The target is FliT, a flagellar protein from Shewanella, and the binder is a nanobody (VHH) of 118 residues. The site is a helical surface of FliT where leucines and aromatic side chains lie among polar and charged ones.

Target sequence: MKANHSVQITIEQWQQFSLGLRHYGDAQDWTNLVKLNQLLIKALHQVARADFTETPQQAFARVEVEKVHTQVLRDLKLARDQLSKELAGFNSSQVGLLAYQFTCISGEVDDI

Starting nanobody: EVQLVESGGGLVQPGRSLTLSCAASGFTVSNDALGWYRQAPGKQRELVAAIYGYGTNYADSVKGRFTISRDNAKNSIYLQMNSLRPEDTALYYCARLELTPNSLEWVWGQGTQVTVSS

Computed backbone of the complex, before any changes:
């Protein structure tokens, strides 16, 4: 474990989040999406608390995570709507929880 | 035990092509995010290409020249490298994205050397 990773999030780490979000989102792997989202929240808090300035390259990588997060949220809402139709109104609490966690990260509210 | 074994590296002239292979064991490549990283002497390791879900991702420096692919029957991924340049010289690593309760990390193979030189 590298000591400076608890203060800075590297470009590689942001890339890992983007790839993980896309991968587990495509697989509709809700359990791993929840775990990944918890790690992402921790990473965003570390950046917010840090007394250093991100490089442009680090910020670009973080913004890419935000774009992928938005895309995955859209896909989850579509999957939830399809499941509800197939299961006579079944509403997956895991999909709702994950969507809420993602909107908290992005600052968006799921009521739109 | 999870293992990633790279092969296919070598010495090639600029402008030529090379295919790297990564044989996986202990997991199935069809459902995992995998990628190729490279590390040139004196530089930090960088992402070259990744394959995940239904998509791929490439570093800008290799777009249009390199192609990542997966062969589920052989449980392997590949990196087709065309129009090689001296700056592509590096140790190339196959990697698997691994999510644990406490971390998201790449798990690396041993690497295969690619040298592009006259």
């Amino acid at each position: 474990m590298k000591a400076n990773h608890s203060v800075q999030i590297t470009i590689e780490q942001w890339q890992q989040f983007s790839l993980g979000l896309r991968h587990y989102g495509d697989a509709q792997d809700w359990t791993n999406l929840v775990k990944l989202n918890q790690l992402l929240i921790k990473a965003l808090h570390q950046v917010a608390r840090a007394d250093f300035t991100e490089t442009p390259q680090q910020a670009f990588a973080r913004v890419e995570v935000e774009k992928v997060h938005t895309q995955v949220l859209r896909d989850l809402k579509l999957a939830r709507d399809q499941l509800s139709k197939e299961l006579a109104g079944f509403n997956s609490s895991q999909v709702g929880l994950l969507a809420y966690q993602f909107t908290c990260i992005s600052g968006e509210v799921d009521d739109i | 035990e999870v293992q990633l074994v790279e092969s296919g590296g070598g010495l090639v002239q600029p402008g030529r092509s090379l295919t790297l292979s990564c044989a996986a064991s202990g997991f199935t490549v069809s459902n995992d995010a995998l990628g190729w990283y490279r590390q040139a002497p004196g530089k930090q390791r960088e992402l070259v290409a990744a394959i995940y879900g239904y998509g791929t991702n490439y570093a800008d420096s290799v777009k249009g020249r390199f192609t990542i692919s997966r062969d589920n029957a052989k449980n392997s991924i590949y990196l087709q490298m065309n129009s090689l340049r001296p700056e592509d010289t590096a140790l190339y690593y196959c990697a698997r994205l691994e999510l644990t309760p406490n971390s998201l990390e790449w798990v690396w193979g041993q690497g295969t050397q690619v040298t592009v030189s006259s």

Residues are numbered sequentially along each chain, without an antibody numbering scheme. On the target, the site runs from Glu12, Gln16 and Phe17, through Leu19, Arg22, His23, Tyr24 and Asp26, to Asn32, Leu36 and Leu39. All structures and outcomes here are computed predictions, with nothing measured. Each variant makes one swap in the template, meaning the best nanobody so far.

## Variant 1: Leu99Ser

Leu99, in CDR3, rests against the target's Tyr24, Asn32 and Leu36. With serine in its place, the modelled interaction gets much weaker, and the starting design remains the template.

The variant cannot be placed on FliT with confidence, so there are no new contacts to read. Leucine probably covers a largely hydrophobic patch that a short, polar serine leaves exposed.

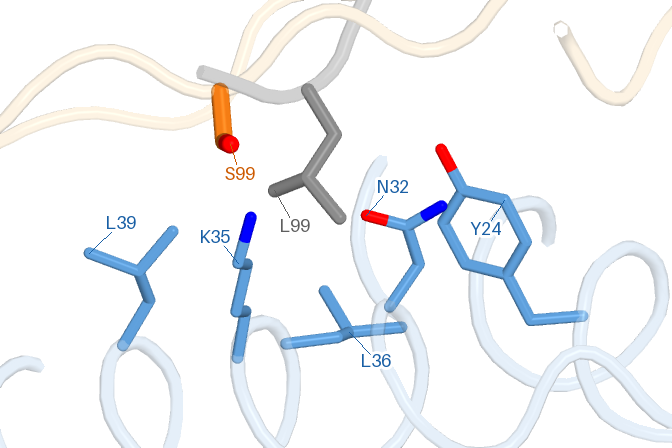
Leu99Ser, with the old side chain in gray, the new one in orange, and the target's Tyr24, Asn32, Lys35, Leu36 and Leu39 in blue. Only one of the repeated predictions is pictured each time, with dashes for its possible hydrogen bonds; the text goes by what most predictions agree on, which may be fewer bonds.

## Variant 2: Ala33Val

In CDR1, Ala33 touches the target's His23. Swapping it for valine is predicted to be advantageous, and this variant becomes the template.

Val33 keeps the His23 contact and also reaches the target's Leu19, while the binder's Leu97 loses its own contact with that leucine. The two added methyl groups likely fill the space between Leu19 and His23 more snugly.

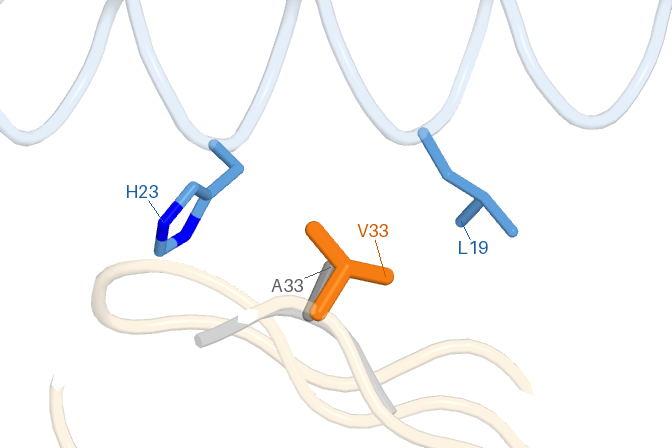
Ala33Val beside the target's Leu19 and His23.

## Variant 3: Gly55Gln

Gly55 of CDR2, which only grazes the target's Asp26, becomes glutamine. The swap is predicted to be severely damaging and is dropped.

No reliable pose emerges, so contacts cannot explain the loss. Giving glycine a side chain can crowd its neighbours or restrict a loop's shape, but one swap cannot show whether the trouble lies with glutamine in particular.

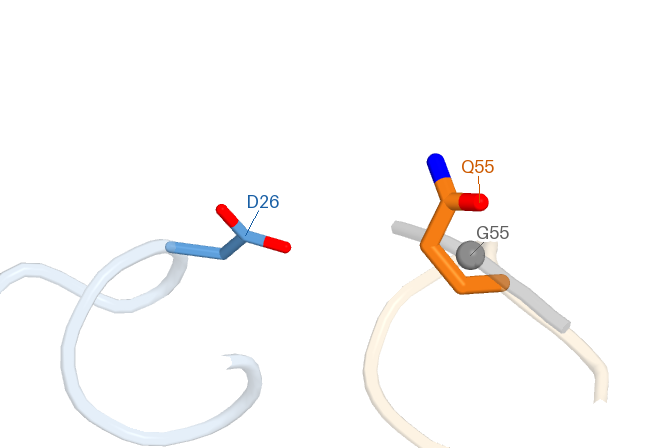
Gly55Gln near the target's Asp26.

## Variant 4: Tyr54Leu

Tyr54, also in CDR2, lies against the target's Asp26 and forms a backbone hydrogen bond with it. Leucine here leaves the modelled interaction about as strong as before, and the template keeps tyrosine.

Leu54 makes only glancing contact with Asp26, and the hydrogen bond is gone. Those contacts seem to add little, perhaps because water can satisfy the aspartate just as well.

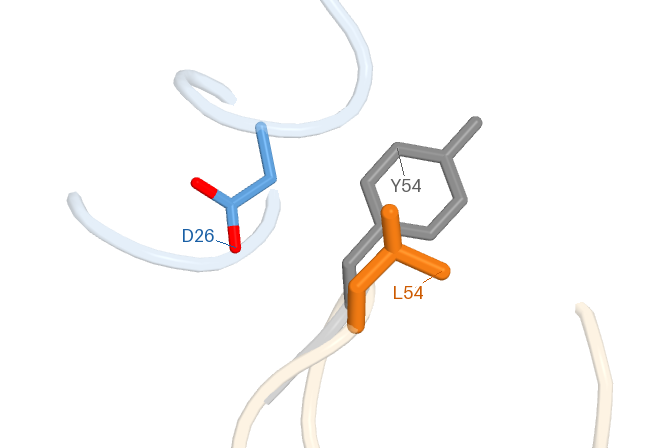
Tyr54Leu with the target's Asp26.

## Variant 5: Trp106Tyr

This swap puts a smaller aromatic residue in place of CDR3's Trp106, which spans the target's Glu12, Gln16 and Leu19. It is predicted to be tolerated, with no gain to carry forward.

Tyr106 still meets Glu12 and Gln16 but no longer reaches Leu19. A single ring may suffice because other binder residues, including Val33, Ala50 and Tyr52, also cover that leucine.

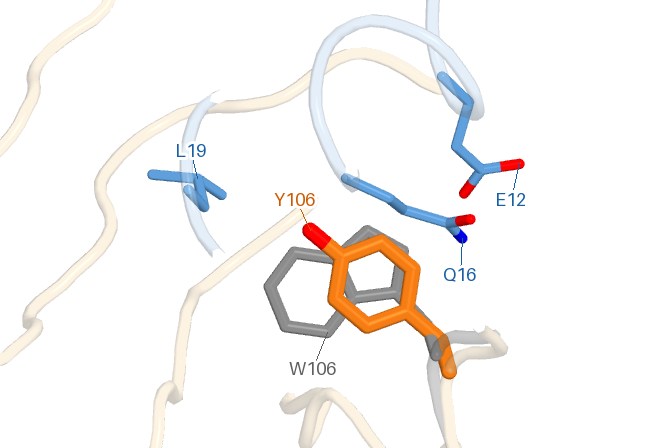
Trp106Tyr alongside the target's Glu12, Gln16 and Leu19.

## Variant 6: Tyr54Ala

Tyr54, with its packing and backbone hydrogen bond to the target's Asp26, is now cut back to alanine. Predicted binding hardly moves, and the template stays as it is.

Like leucine, alanine only brushes Asp26. Since the whole ring can go at no evident cost, this side chain probably bears little of the load.

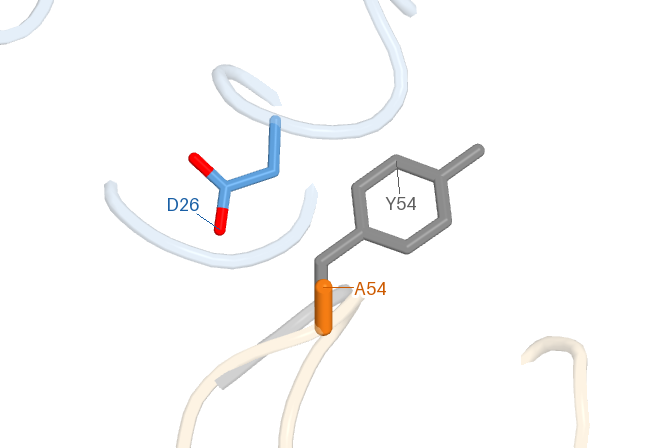
Tyr54Ala next to the target's Asp26.

## Variant 7: Asp32Tyr

Asp32 in CDR1 has only marginal contact with the target's His23. When it becomes tyrosine, the modelled interaction gets stronger, so Tyr32 joins Val33 in the template.

The tyrosine's contact with His23 is just as marginal, which leaves the gain unexplained. Removing a negative charge near the interface or steadying CDR1 could each contribute, though both are conjecture.

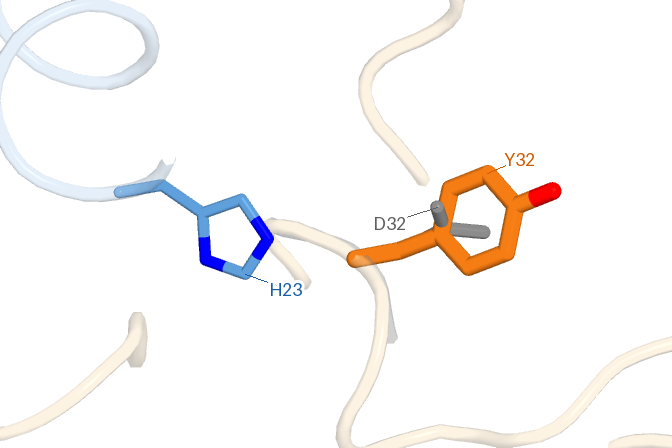
Asp32Tyr near the target's His23.

## Variant 8: Asn102Ser

Serine replaces Asn102, a CDR3 residue that just skims the target's Leu39. The prediction is essentially unchanged, and the swap is not kept.

Ser102 skims Leu39 in the same way. Trading one small polar side chain for another at the rim of the site presumably alters little that the target encounters.

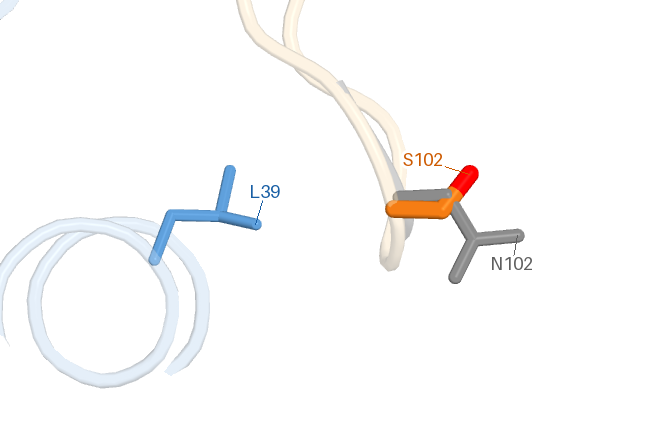
Asn102Ser with the target's Leu39.

## Variant 9: Asn57Tyr

Asn57 of CDR2 scarcely reaches the target's Leu19. A tyrosine here is predicted to be tolerated but no better, so asparagine stays.

Tyr57 does form a hydrogen bond with the target's Gln15. A new hydrogen bond need not bring a net gain, and this one may merely replace bonds that both partners would otherwise make with water.

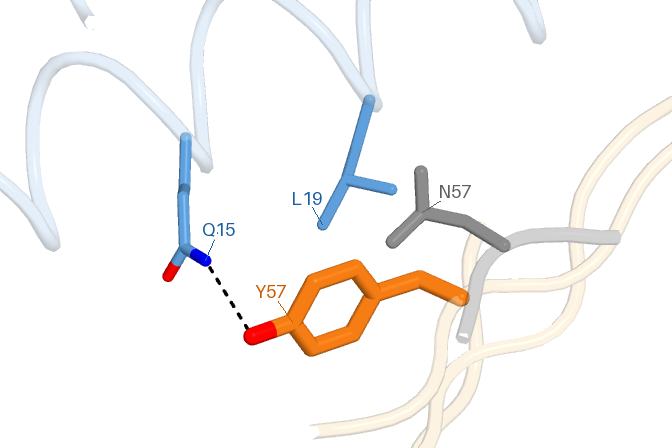
Asn57Tyr beside the target's Gln15 and Leu19.

## Variant 10: Val33Gln

Val33, nestled against the target's Leu19 and His23, is swapped for glutamine. The modelled interaction becomes far weaker, and the template retains valine.

There is no trustworthy pose to inspect. Glutamine is longer than either alanine or valine and ends in a polar amide, so crowding, burial of an unpaired polar group, or both could be responsible.

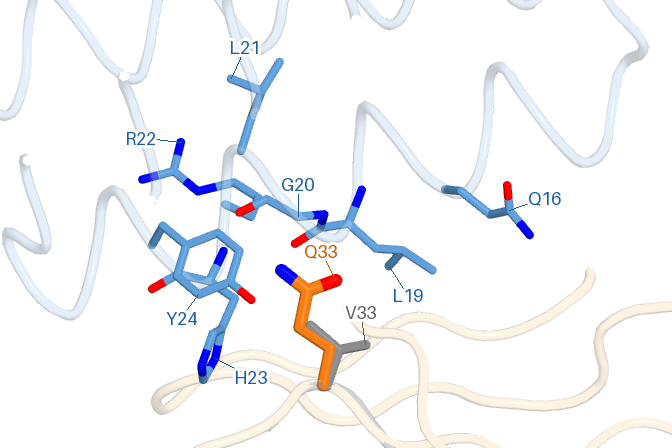
Val33Gln laid onto the template's pose, among target residues including Gln16, Leu19, Gly20 and His23.

## Variant 11: Gly55Arg

Arginine takes the place of Gly55, at the edge of contact with the target's Asp26. The predicted effect is neutral, and glycine remains in the template.

Arg55 forms a salt bridge with Asp26, but it also lies against the target's Arg22, bringing two positive charges together. The binder's Gly53 loses its backbone hydrogen bond to the target's His23, and Tyr54 loses both its bond and its packing with Asp26. These gains and losses plausibly cancel. Because a side chain this large is accepted, neither bulk alone nor a strict need for glycine accounts for the glutamine result.

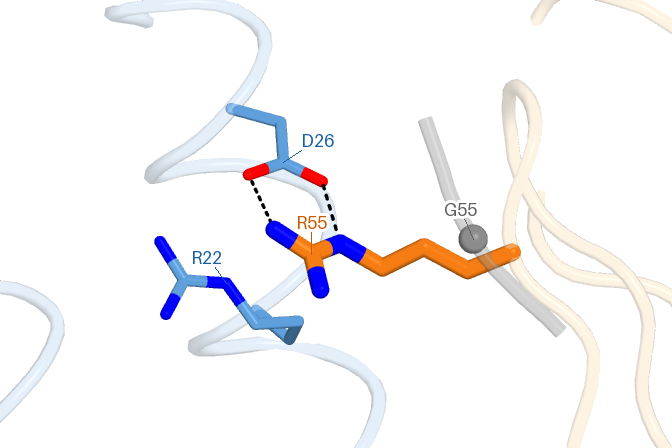
Gly55Arg with the target's Arg22 and Asp26.

## Variant 12: Ala50Arg

Ala50, at the start of CDR2, sets its methyl group against the target's Leu19. Arginine at this position is predicted to be damaging and is not adopted.

The pose shifts, with Arg50 making a salt bridge and packing contact with the target's Glu12, plus a hydrogen bond to Gln15. The binder's Asn31 moves its backbone hydrogen bond from the target's His23 to Gln16, though it now touches and hydrogen bonds to His23 in another way. Val33 comes away from both Leu19 and His23. The long side chain appears to win its polar contacts at the price of more valuable packing.

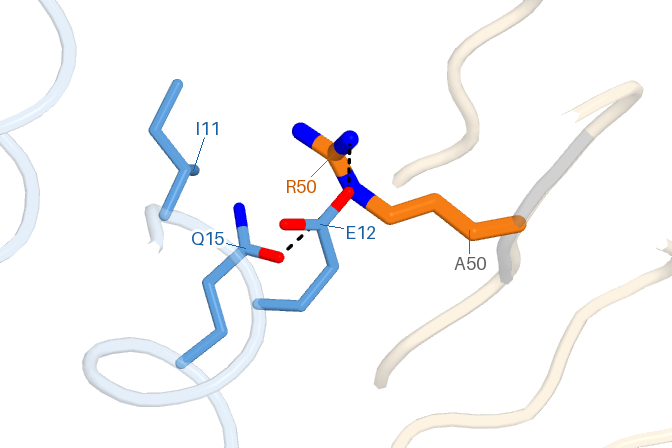
Ala50Arg, with the template laid onto the new pose, near the target's Ile11, Glu12 and Gln15.

## Variant 13: Tyr52Arg

Tyr52 in CDR2 lies across the target's Leu19, Arg22 and His23. Swapping it for arginine makes the modelled interaction weaker, so tyrosine is kept.

Arg52 reaches elsewhere on the target, hydrogen bonding to the backbone of Ala27 and Gln28 and touching Ala27 and Asp29. The binder's Gly53 and Tyr54 lose their holds on His23 and Asp26, respectively. Gly55Arg gives up those same contacts with no net penalty, which suggests that the missing aromatic ring is an important part of the cost here.

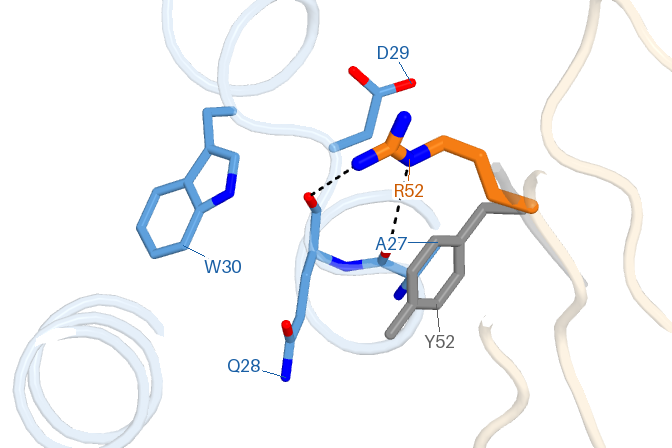
Tyr52Arg, with the template laid onto the new pose, beside the target's Ala27, Gln28, Asp29 and Trp30.

## Variant 14: Tyr54Leu

Leucine again replaces Tyr54, this time in a template containing Tyr32, where Tyr54 still has its packing and backbone hydrogen bond with the target's Asp26. The swap is predicted to be tolerated, and the template is unchanged.

As before, Leu54 is hardly in contact with Asp26. The change in CDR1 does not seem to have made position 54 any more demanding.

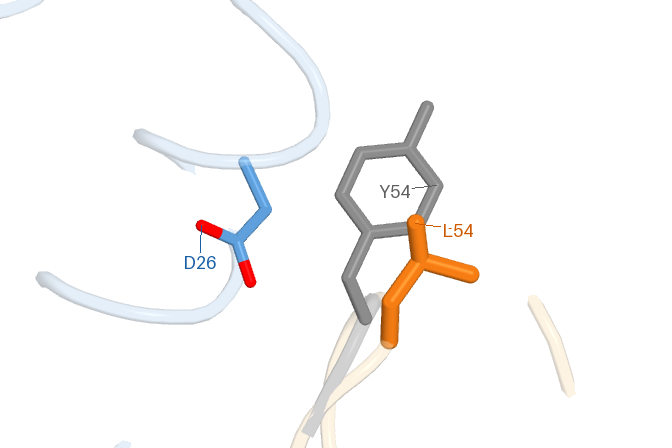
Tyr54Leu shown with the target's Asp26.

## Variant 15: Gly53Ala

Gly53 of CDR2 makes a backbone hydrogen bond to the target's His23. Alanine strengthens the modelled interaction, and the template now carries Ala53 along with Tyr32 and Val33.

The hydrogen bond survives, and Ala53 adds packing against the target's Asp26. That contact may account for the gain. Alanine is also less flexible than glycine and could help hold the loop in its bound shape.

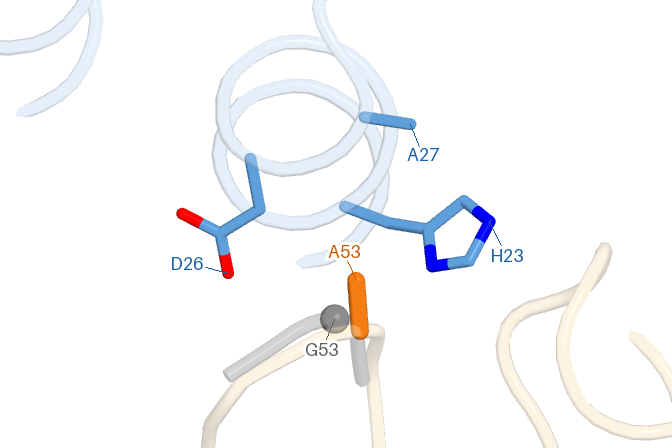
Gly53Ala among the target's His23, Asp26 and Ala27.

## Variant 16: Val33Thr

Threonine is swapped in for Val33, which sits against the target's Leu19 and His23. The change is predicted to be highly damaging, and valine stays.

No dependable pose is found, but the chemistry is informative. Threonine has nearly the shape of valine, with a hydroxyl in place of one methyl group. Taken with the alanine and glutamine results, this suggests that the position needs a nonpolar side chain, and that a suitable size is not enough.

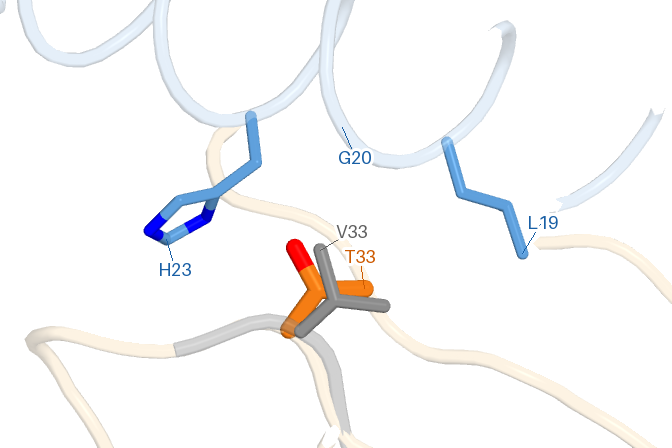
Val33Thr laid onto the template's pose, with the target's Leu19, Gly20 and His23.

## Variant 17: Ser30Arg

Ser30, a CDR1 residue in faint contact with the target's His23, becomes arginine. The modelled interaction holds steady, and the swap is left out of the template.

Arg30 engages His23 no more than serine does. Its side chain probably points into solvent, where extra length and charge matter little.

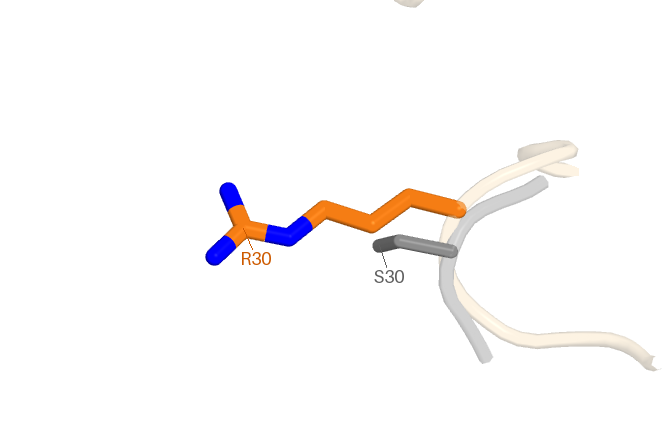
Ser30Arg, with no target residue close enough to be drawn.

## The final template

The best design overall carries Asp32Tyr + Ala33Val + Gly53Ala. Its modelled interaction is much stronger than that of the starting nanobody, and confidence in its predicted interface is moderate.

Final nanobody: EVQLVESGGGLVQPGRSLTLSCAASGFTVSNYVLGWYRQAPGKQRELVAAIYAYGTNYADSVKGRFTISRDNAKNSIYLQMNSLRPEDTALYYCARLELTPNSLEWVWGQGTQVTVSS

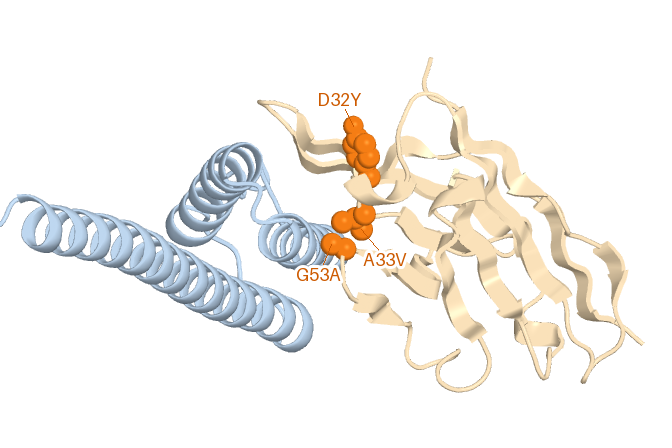
The whole final complex, with FliT in pale blue, the nanobody in pale orange, and the side chains that differ from the start as orange spheres.

Against this surface of FliT, the predictions favor close, largely nonpolar packing in two places. Around the target's Leu19 and His23, they favor a binder with valine at 33, a small residue such as alanine at 50 and an aromatic ring at 52. At the target's Tyr24, Asn32 and Leu36, they favor a hydrophobic leucine at binder position 99. The binder's Tyr37, Leu97 and Leu104 also pack against the target, but no variant tests them.

Beside this core, the predictions prefer alanine to glycine at binder position 53 and, for reasons the contacts do not reveal, tyrosine to aspartate at 32. Positions 30, 54, 57 and 102 accept the swaps tried without benefit, and 106 takes tyrosine about as well as tryptophan. The swaps to avoid are polar side chains at 33 or 99, glutamine at 55, and arginine at 50 or 52, where new polar contacts are not predicted to make up for the packing that is lost.